An exposed β-strand poses a mixed chemical problem: its backbone offers hydrogen bonds, while the side chains around it range from greasy to charged, and a binder must compete with water for every polar group. Such a site, on a prolyl oligopeptidase family protein from Sphingobacterium, was the target of a 68-residue minibinder. All structures and binding effects described here were computed, and only experiments could confirm them.

Target sequence: MGGYGTYIAALDHPEKIAAIVPLCGGVNDSDTSRICVLKDIPILTYHGTADKDISIQETERIAKALKRCRGNIIFNRLKDEGHGIQYLYETNPEIYQWLLKQQKSR

Starting binder: SEEEREEELELILERLEEAQASGEGVVEVRTPNGNEVEIPVPDPDEPDPEKRRAKLRRIAELYVIANQ

Predicted starting complex, target first:
């Protein structure tokens, strides 16, 4: 489970998580109400604008909620991409470079 | 190239400084391939102006790393 599992792990164990990179993710309604638990966790997220399995509006809702509590979310809207973007973990080394930078700052 | 990354970093930093001064919570950047990226802008509640700028520079640097 890609993006949902990533958010759930961070919500349940925020003190053990230095940063997260959810792809095409979301949270259920009960977890949205506690999203500010993540305010101090750096989030780099990617969501396809054409995703018909998990609407990009789910990530937009998360980003809006985090802004109200001054969260740190860099939100990439991938033009015309659908739900199949998990390949980014394998092809985009900058994701891992970003993650490594967060470990030093936390 | 390193020169291009440094130039982009300075542009993003300037946009973050302007947004923070205007009270805007995000900066939106369009990448060359047509993606849109939302970069968070922190409140200016750090009293030391050099520490405020350093915080914005780190945010700009992380954006550049993530979108190179």
């Amino acid at each position: 489970m890609g993006g949902y599992g990533t958010y759930i792990a961070a919500l349940d164990h925020p003190e053990k998580i230095a940063a997260i990179v959810p792809l095409c993710g979301g949270v259920n309604d009960s977890d949205t109400s506690r999203i500010c638990v993540l305010k101090d966790i750096p989030i780099l997220t990617y969501h396809g604008t054409a995703d018909k399995d998990i609407s990009i509006q789910e990530t937009e809702r998360i980003a809006k909620a985090l802004k109200r509590c001054r969260g740190n979310i860099i939100f990439n809207r991938l033009k015309d991409e659908g739900h199949g973007i998990q390949y980014l973990y394998e092809t985009n080394p900058e994701i891992y470079q970003w993650l490594l930078k967060q470990q030093k700052s936390r | 190239s390193e020169e291009e990354r440094e130039e982009e970093l300075e542009l993003i930093l300037e946009r973050l400084e302007e947004a923070q001064a205007s009270g805007e919570g995000v900066v939106e950047v369009r990448t060359p391939n047509g993606n849109e990226v939302e970069i968070p802008v922190p409140d200016p509640d750090e009293p030391d102006p050099e520490k405020r700028r350093a915080k914005l520079r780190r945010i700009a640097e992380l954006y550049v790393i993530a979108n190179q």

The binder began with its second strand paired against target Phe75 and Arg77, and its second helix lying near target Trp98. Each candidate was made from the working design, meaning the best design up to that point. Replacements were always in the binder.

## Candidate 1: Asn35Arg

Asn35, in the second strand, rested against target Arg77 and Leu78 and hydrogen-bonded to the backbone of target Lys79. With arginine there, the candidate ranked worse, and no reliable complex emerged. A long cation probably fitted poorly between positively charged target residues.

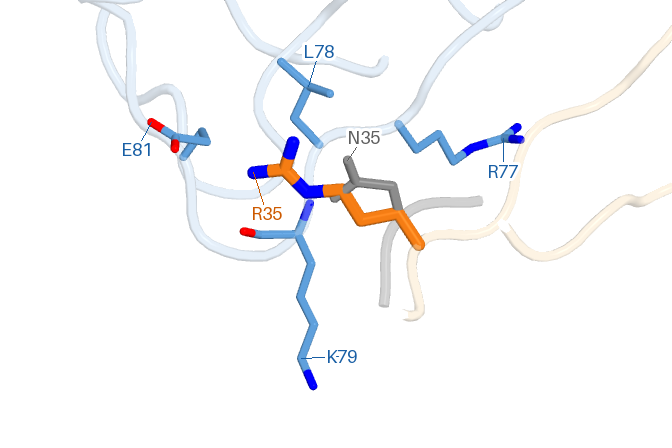
Asn35Arg laid onto the earlier pose near target Arg77, Leu78 and Lys79, with the old side chain gray, the new one orange and target residues blue. Here and below, any dashes link polar atoms that lie close in one sampled model; only those that persist from model to model count as bonds in the text.

## Candidate 2: Asn35Gln

Glutamine lengthened the same residue, whose amide reached the backbone of target Lys79, by one methylene. The replacement was computed to be unfavorable, and the binder's placement became uncertain. Since glutamine is neutral, excess length offered an explanation covering both replacements.

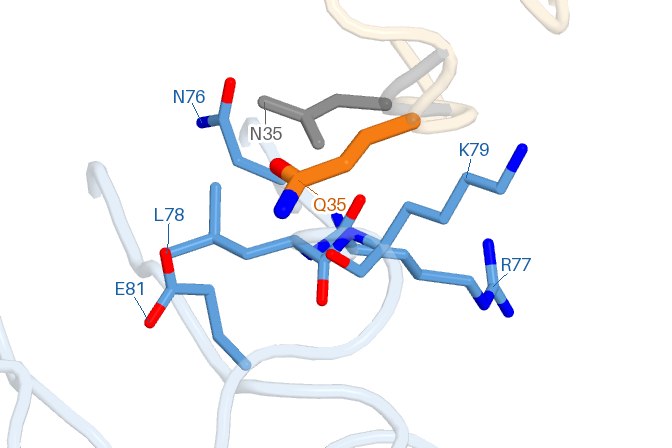
Asn35Gln overlaid on the earlier pose beside target Arg77, Leu78 and Lys79.

## Candidate 3: Tyr63Asn

Tyr63, in the second helix, only grazed target Ile74. The asparagine variant came out behind in the prediction and had no dependable pose. So slight a contact hardly explained this; the ring may have supported the binder's own fold.

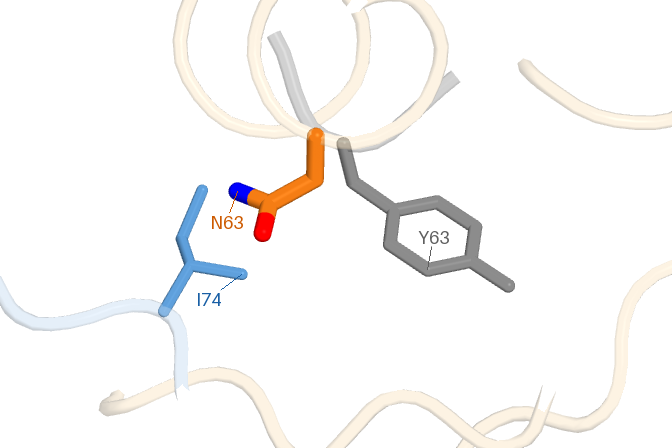
Tyr63Asn placed on the earlier pose near target Ile74.

## Candidate 4: Asp43Glu/Arg58Leu

Loop residue Asp43 formed a salt bridge with target Arg70, while Arg58, in the second helix, hydrogen-bonded to target Ser105 and the backbone of target Lys101. The pair of replacements ranked worse. The complex was too uncertain to interpret, and neither change could be blamed alone.

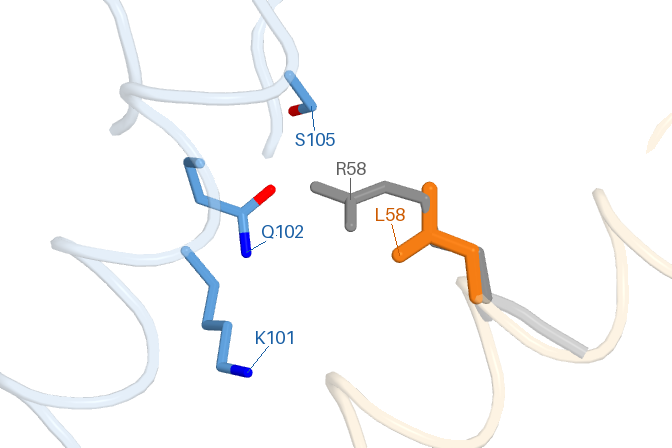
Arg58Leu overlaid on the earlier pose with target Lys101, Gln102 and Ser105.

## Candidate 5: Val26Ser

Val26, in the first strand, lay against target Lys67. The serine variant was expected to be a stronger binder and became the working design. Ser26 merely brushed that lysine, and binder Arg58 lost its hydrogen bond to target Lys101. A small hydroxyl side chain plausibly suited a charged neighbor better than a branched hydrocarbon did.

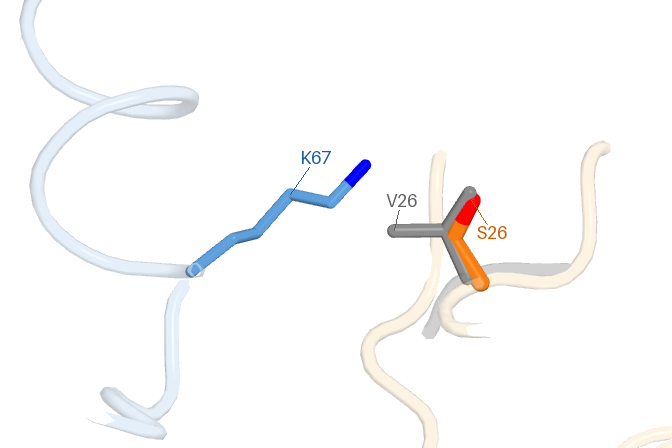
Val26Ser beside target Lys67.

## Candidate 6: Ile39Leu/Pro42Ala

Neither Ile39, in the second strand, nor Pro42, in the following loop, had lasting contact with the target. This candidate ranked better, and both replacements were carried forward.

Leu39 now reached target Ile74, as did binder Ile59, while Ala42 stayed out of contact. Binder Pro44 settled against target Arg70, although binder Asp43 lost its salt bridge there. Better covering of the target isoleucine was a likely contributor, but the replacements were never tested separately.

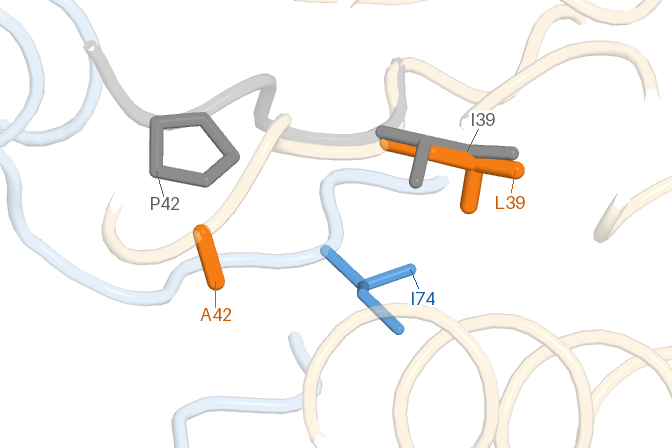
Ile39Leu/Pro42Ala with target Ile74.

## Candidate 7: Asp43Leu

In this working design, Asp43 had no steady partner on the target. Leucine in its place was computed to be strongly unfavorable, and the binder could not be placed reliably. No lost contact accounted for this, though the acid may still have attracted nearby target Arg70.

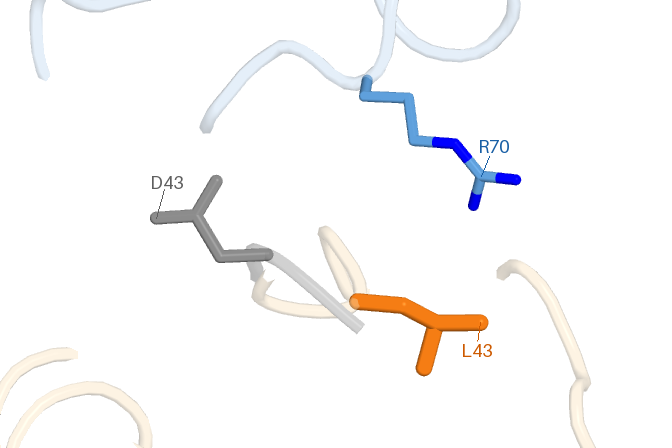
Asp43Leu laid onto the earlier pose near target Arg70.

## Candidate 8: Ile65Val

Ile65, late in the second helix, touched target Glu94, Ile95 and Trp98 and made a backbone hydrogen bond with target Asn92. The valine variant was expected to be a weaker binder.

Val65 kept only the contact with target Glu94. Binder Arg5 lost its salt bridge to that glutamate, and binder Glu38 came close to the like-charged target Glu60. Removing a carbon apparently loosened the helix's seating.

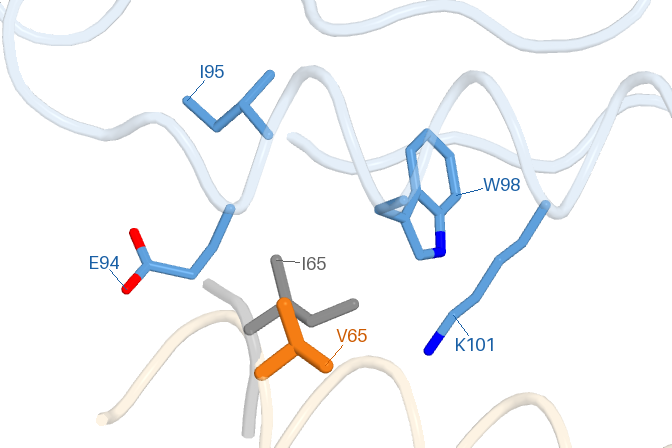
Ile65Val among target Glu94, Ile95, Trp98 and Lys101.

## Candidate 9: Glu36Asp

Glu36, in the second strand, lay against target Arg77 and paired with it backbone to backbone. Aspartate came out behind in the prediction, even though it kept those contacts and added a salt bridge to the same arginine. The contacts did not explain the result; aspartate's poor preference for β-strands might.

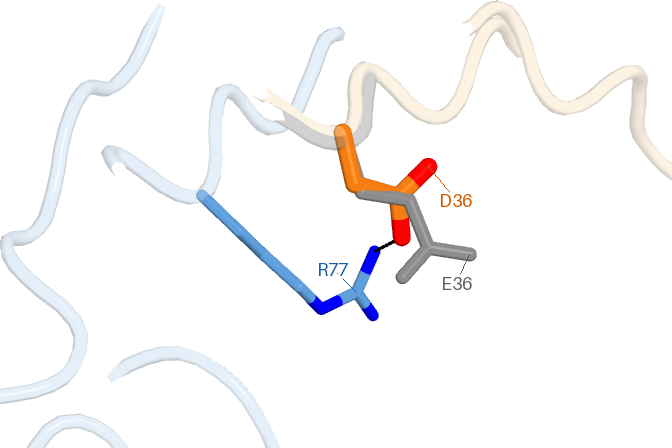
Glu36Asp next to target Arg77.

## Candidate 10: Asn35Arg/Glu38Ala

Asn35 touched target Leu78 and bonded to the backbone of target Lys79. Further along the strand, Glu38 formed salt bridges with target Lys67 and Arg77 and paired with the backbone of target Phe75. Replacing both ranked far worse.

The binder adopted a different pose, with Arg35 against target Ala18 and Ala38 lacking a steady partner. Losing an acid while adding a base probably disfavored pairing with this positive stretch, although the share due to Glu38Ala was not isolated.

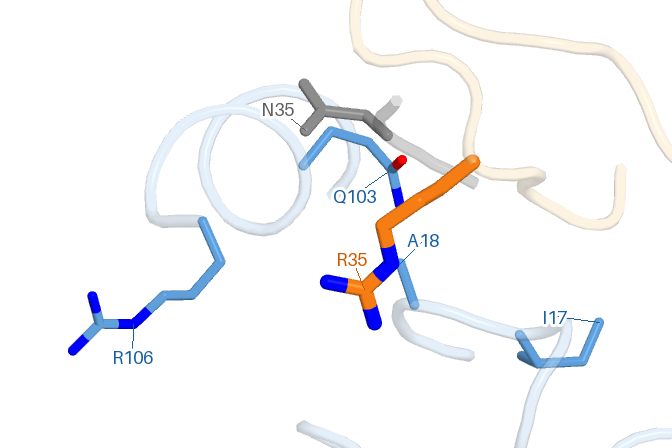
Asn35Arg near target Ile17, Ala18, Gln103 and Arg106, with the old binder laid onto the new pose.

## Candidate 11: Leu62Val

Leu62, in the second helix, sat on a hydrophobic patch formed by target Leu44, Ile74 and Trp98. Valine was computed to be unfavorable.

Both Val62 and binder Ala66 fell short of target Leu44, and the links from binder Arg5 to target Glu94 and from binder Ile65 to target Asn92 disappeared. Valine probably lacked the shape and reach to span the patch.

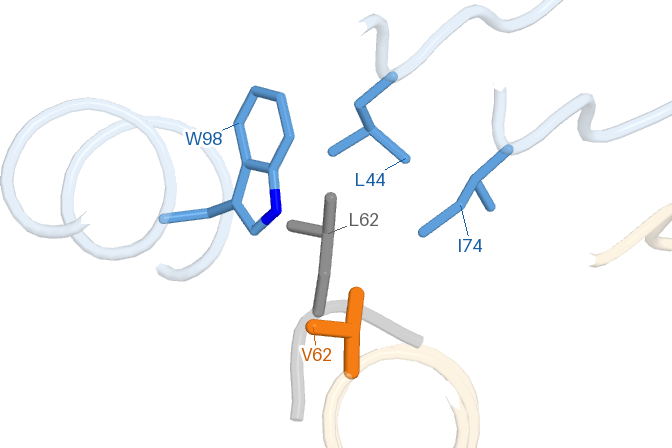
Leu62Val with target Leu44, Ile74 and Trp98.

## Candidate 12: Leu62Ile

The same leucine, spanning target Leu44, Ile74 and Trp98, was exchanged for its isomer. The candidate ranked worse.

Ile62 also missed target Leu44. Binder Arg5 lost its salt bridge, and binder Ile65 lost contact with target Asn92 and Ile95. With size unchanged, the likely fault was branching at the β-carbon, which isoleucine shares with valine and which puts bulk close to the helix backbone.

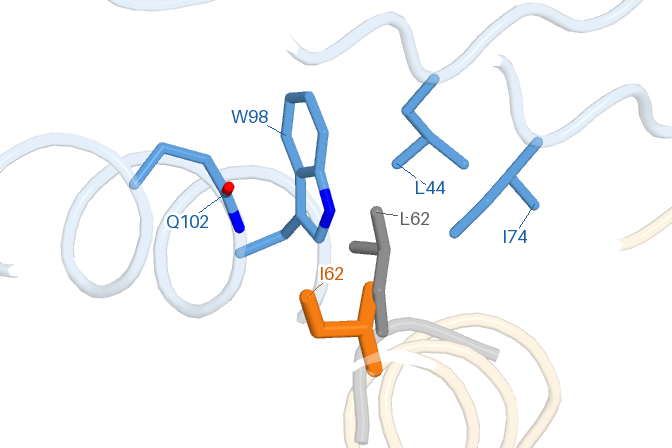
Leu62Ile with target Leu44, Ile74, Trp98 and Gln102.

## Candidate 13: Arg58Glu

Arg58, in the second helix, no longer made a persistent target contact. With its charge reversed, the candidate came out far ahead in the prediction and became the working design.

Glu58 had no steady partner either. Elsewhere, binder Asp43 regained its salt bridge with target Arg70 and binder Gln68 hydrogen-bonded to target Glu94, while binder Ile59 and Ile65 left target Ile74 and Ile95, respectively. The benefit seemed indirect, perhaps reflecting longer-range attraction to the site's lysines and arginines.

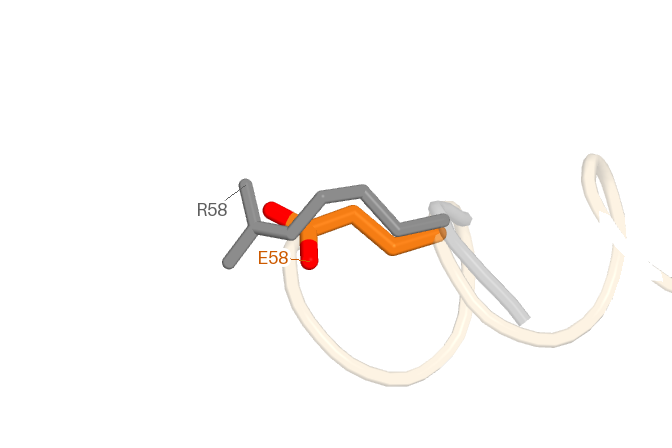
Arg58Glu, with no target residue close enough to be drawn.

## Candidate 14: Asp43Leu

Asp43 now lay against target Arg70 and formed a salt bridge with it. In this setting, the leucine variant was expected to be a much weaker binder. It yielded no trustworthy pose, consistent with a hydrocarbon being unable to stand in for a carboxylate beside arginine.

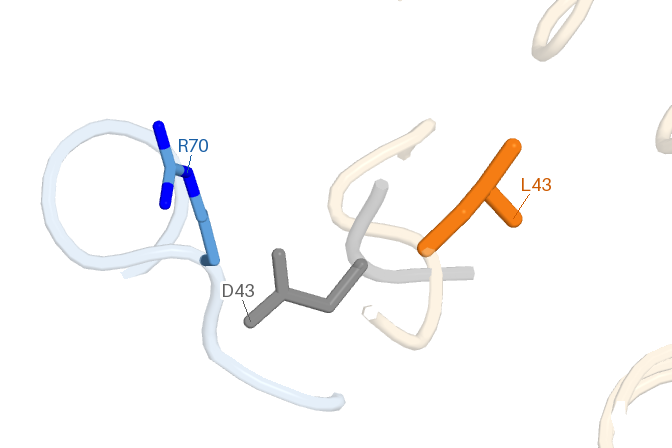
Asp43Leu superimposed on the earlier pose beside target Arg70.

## Candidate 15: Asn33Lys

Asn33, in the loop before the second strand, had no regular contact with the target. Lysine ranked about the same and was not kept. It only skimmed target Lys79, suggesting that this position lay too far out to matter much.

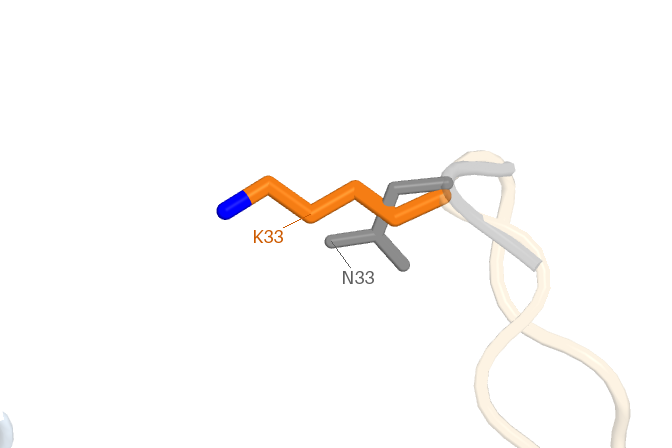
Asn33Lys, with no target residue near enough to be shown.

## Candidate 16: Ile12Val

Ile12, in the first helix, made no sustained contact with the target. Shortening it to valine was computed to be highly unfavorable.

Val12 also stayed off the target, yet binder Arg5, Leu62 and Ile65 lost their respective links to target Glu94, Ile74 and Asn92. The isoleucine may have supplied internal packing that held the helices in position.

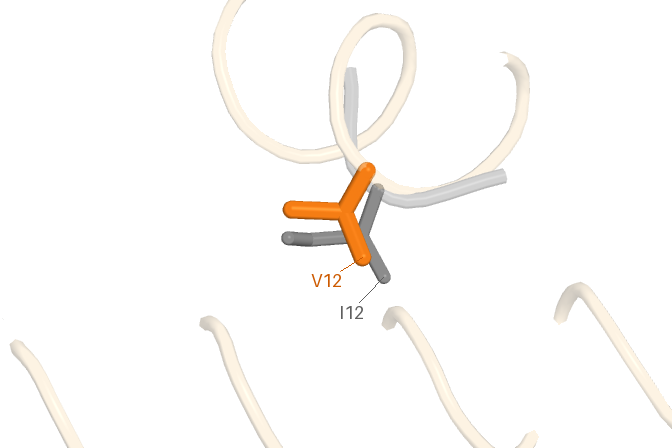
Ile12Val, with no target residue within drawing range.

## Candidate 17: Asp43Leu/Val64Ile

Asp43 paired with target Arg70, whereas Val64, in the second helix, had no stable target contact. The double replacement ranked far worse and left the binding mode unresolved. Asp43Leu alone had been enough for such a loss, so little could be inferred about Val64Ile beyond its failure to compensate.

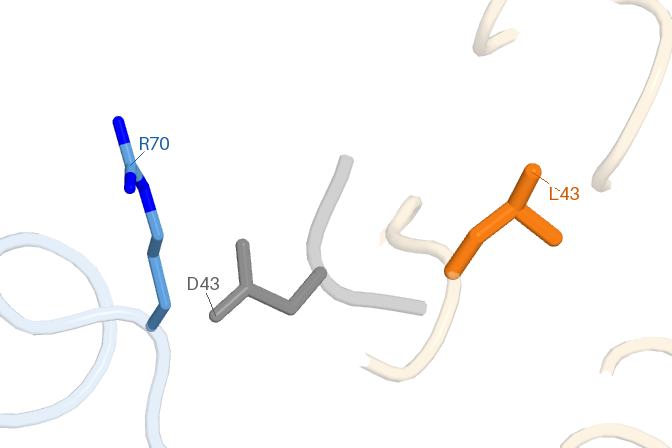
Asp43Leu from this candidate, laid onto the earlier pose with target Arg70.

## Candidate 18: Ile12Val/Asp43Leu

This candidate changed both Ile12, which lay off the interface, and Asp43, the partner of target Arg70. It came out far behind in the prediction, with no credible docking arrangement. Each replacement had been costly alone, and apparently neither offset the other.

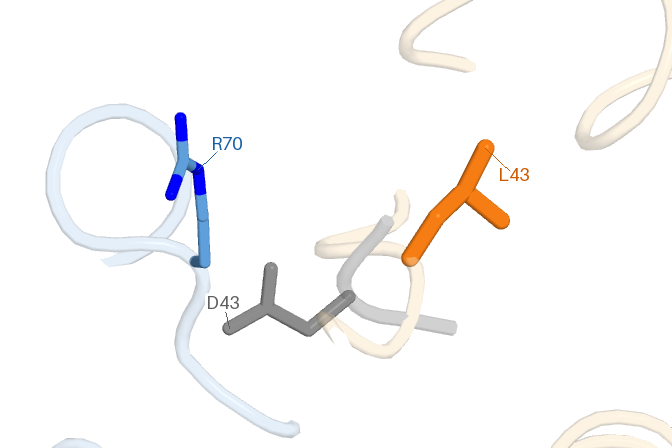
Asp43Leu from this pair, overlaid on the earlier pose near target Arg70.

## The resulting design

The best design overall was candidate 13, which carried Val26Ser/Ile39Leu/Pro42Ala/Arg58Glu. It ranked far better than the start, and its interface was predicted with confidence.

Final binder: SEEEREEELELILERLEEAQASGEGSVEVRTPNGNEVELPVADPDEPDPEKRRAKLREIAELYVIANQ

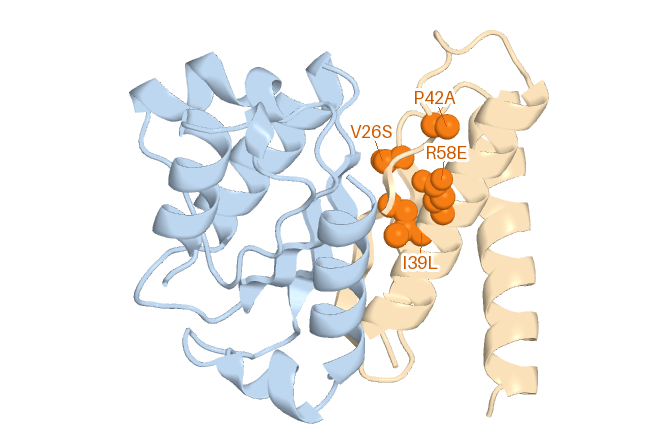
The whole final complex, with the target pale blue, the binder pale orange and the side chains that differ from the start as orange spheres.

## What the predictions favored

The modelled interface centered on binder residues 35 to 40, running alongside target residues 72 to 79. The predictions favored the short amide of asparagine at binder position 35 and glutamate over aspartate at 36. Binder Leu39, introduced together with Ala42, joined Pro40 in covering target Ile74.

Around this strand, they favored acidic and small polar groups facing the target's positive charges. Binder Glu38 paired with target Lys67 and Arg77, binder Glu28 with target Arg77, and binder Asp43 and Asp45 with target Arg70. Binder Ser26 ended up hydrogen-bonded to target Lys67, and glutamate was much preferred to arginine at binder position 58, even without direct contact.

On the binder's second helix, the favored residues were leucine at 62, spanning target Leu44, Ile74 and Trp98, and isoleucine at 65, beside target Asn92 and Glu94. That target glutamate also held binder Arg5 in a salt bridge.

Within the binder, the predictions argued against longer side chains at 35, leucine at 43, β-branching at 62 and trimming at 65. They also disfavored shrinking Ile12 or Tyr63, so having little contact with the target did not make a residue safe to replace.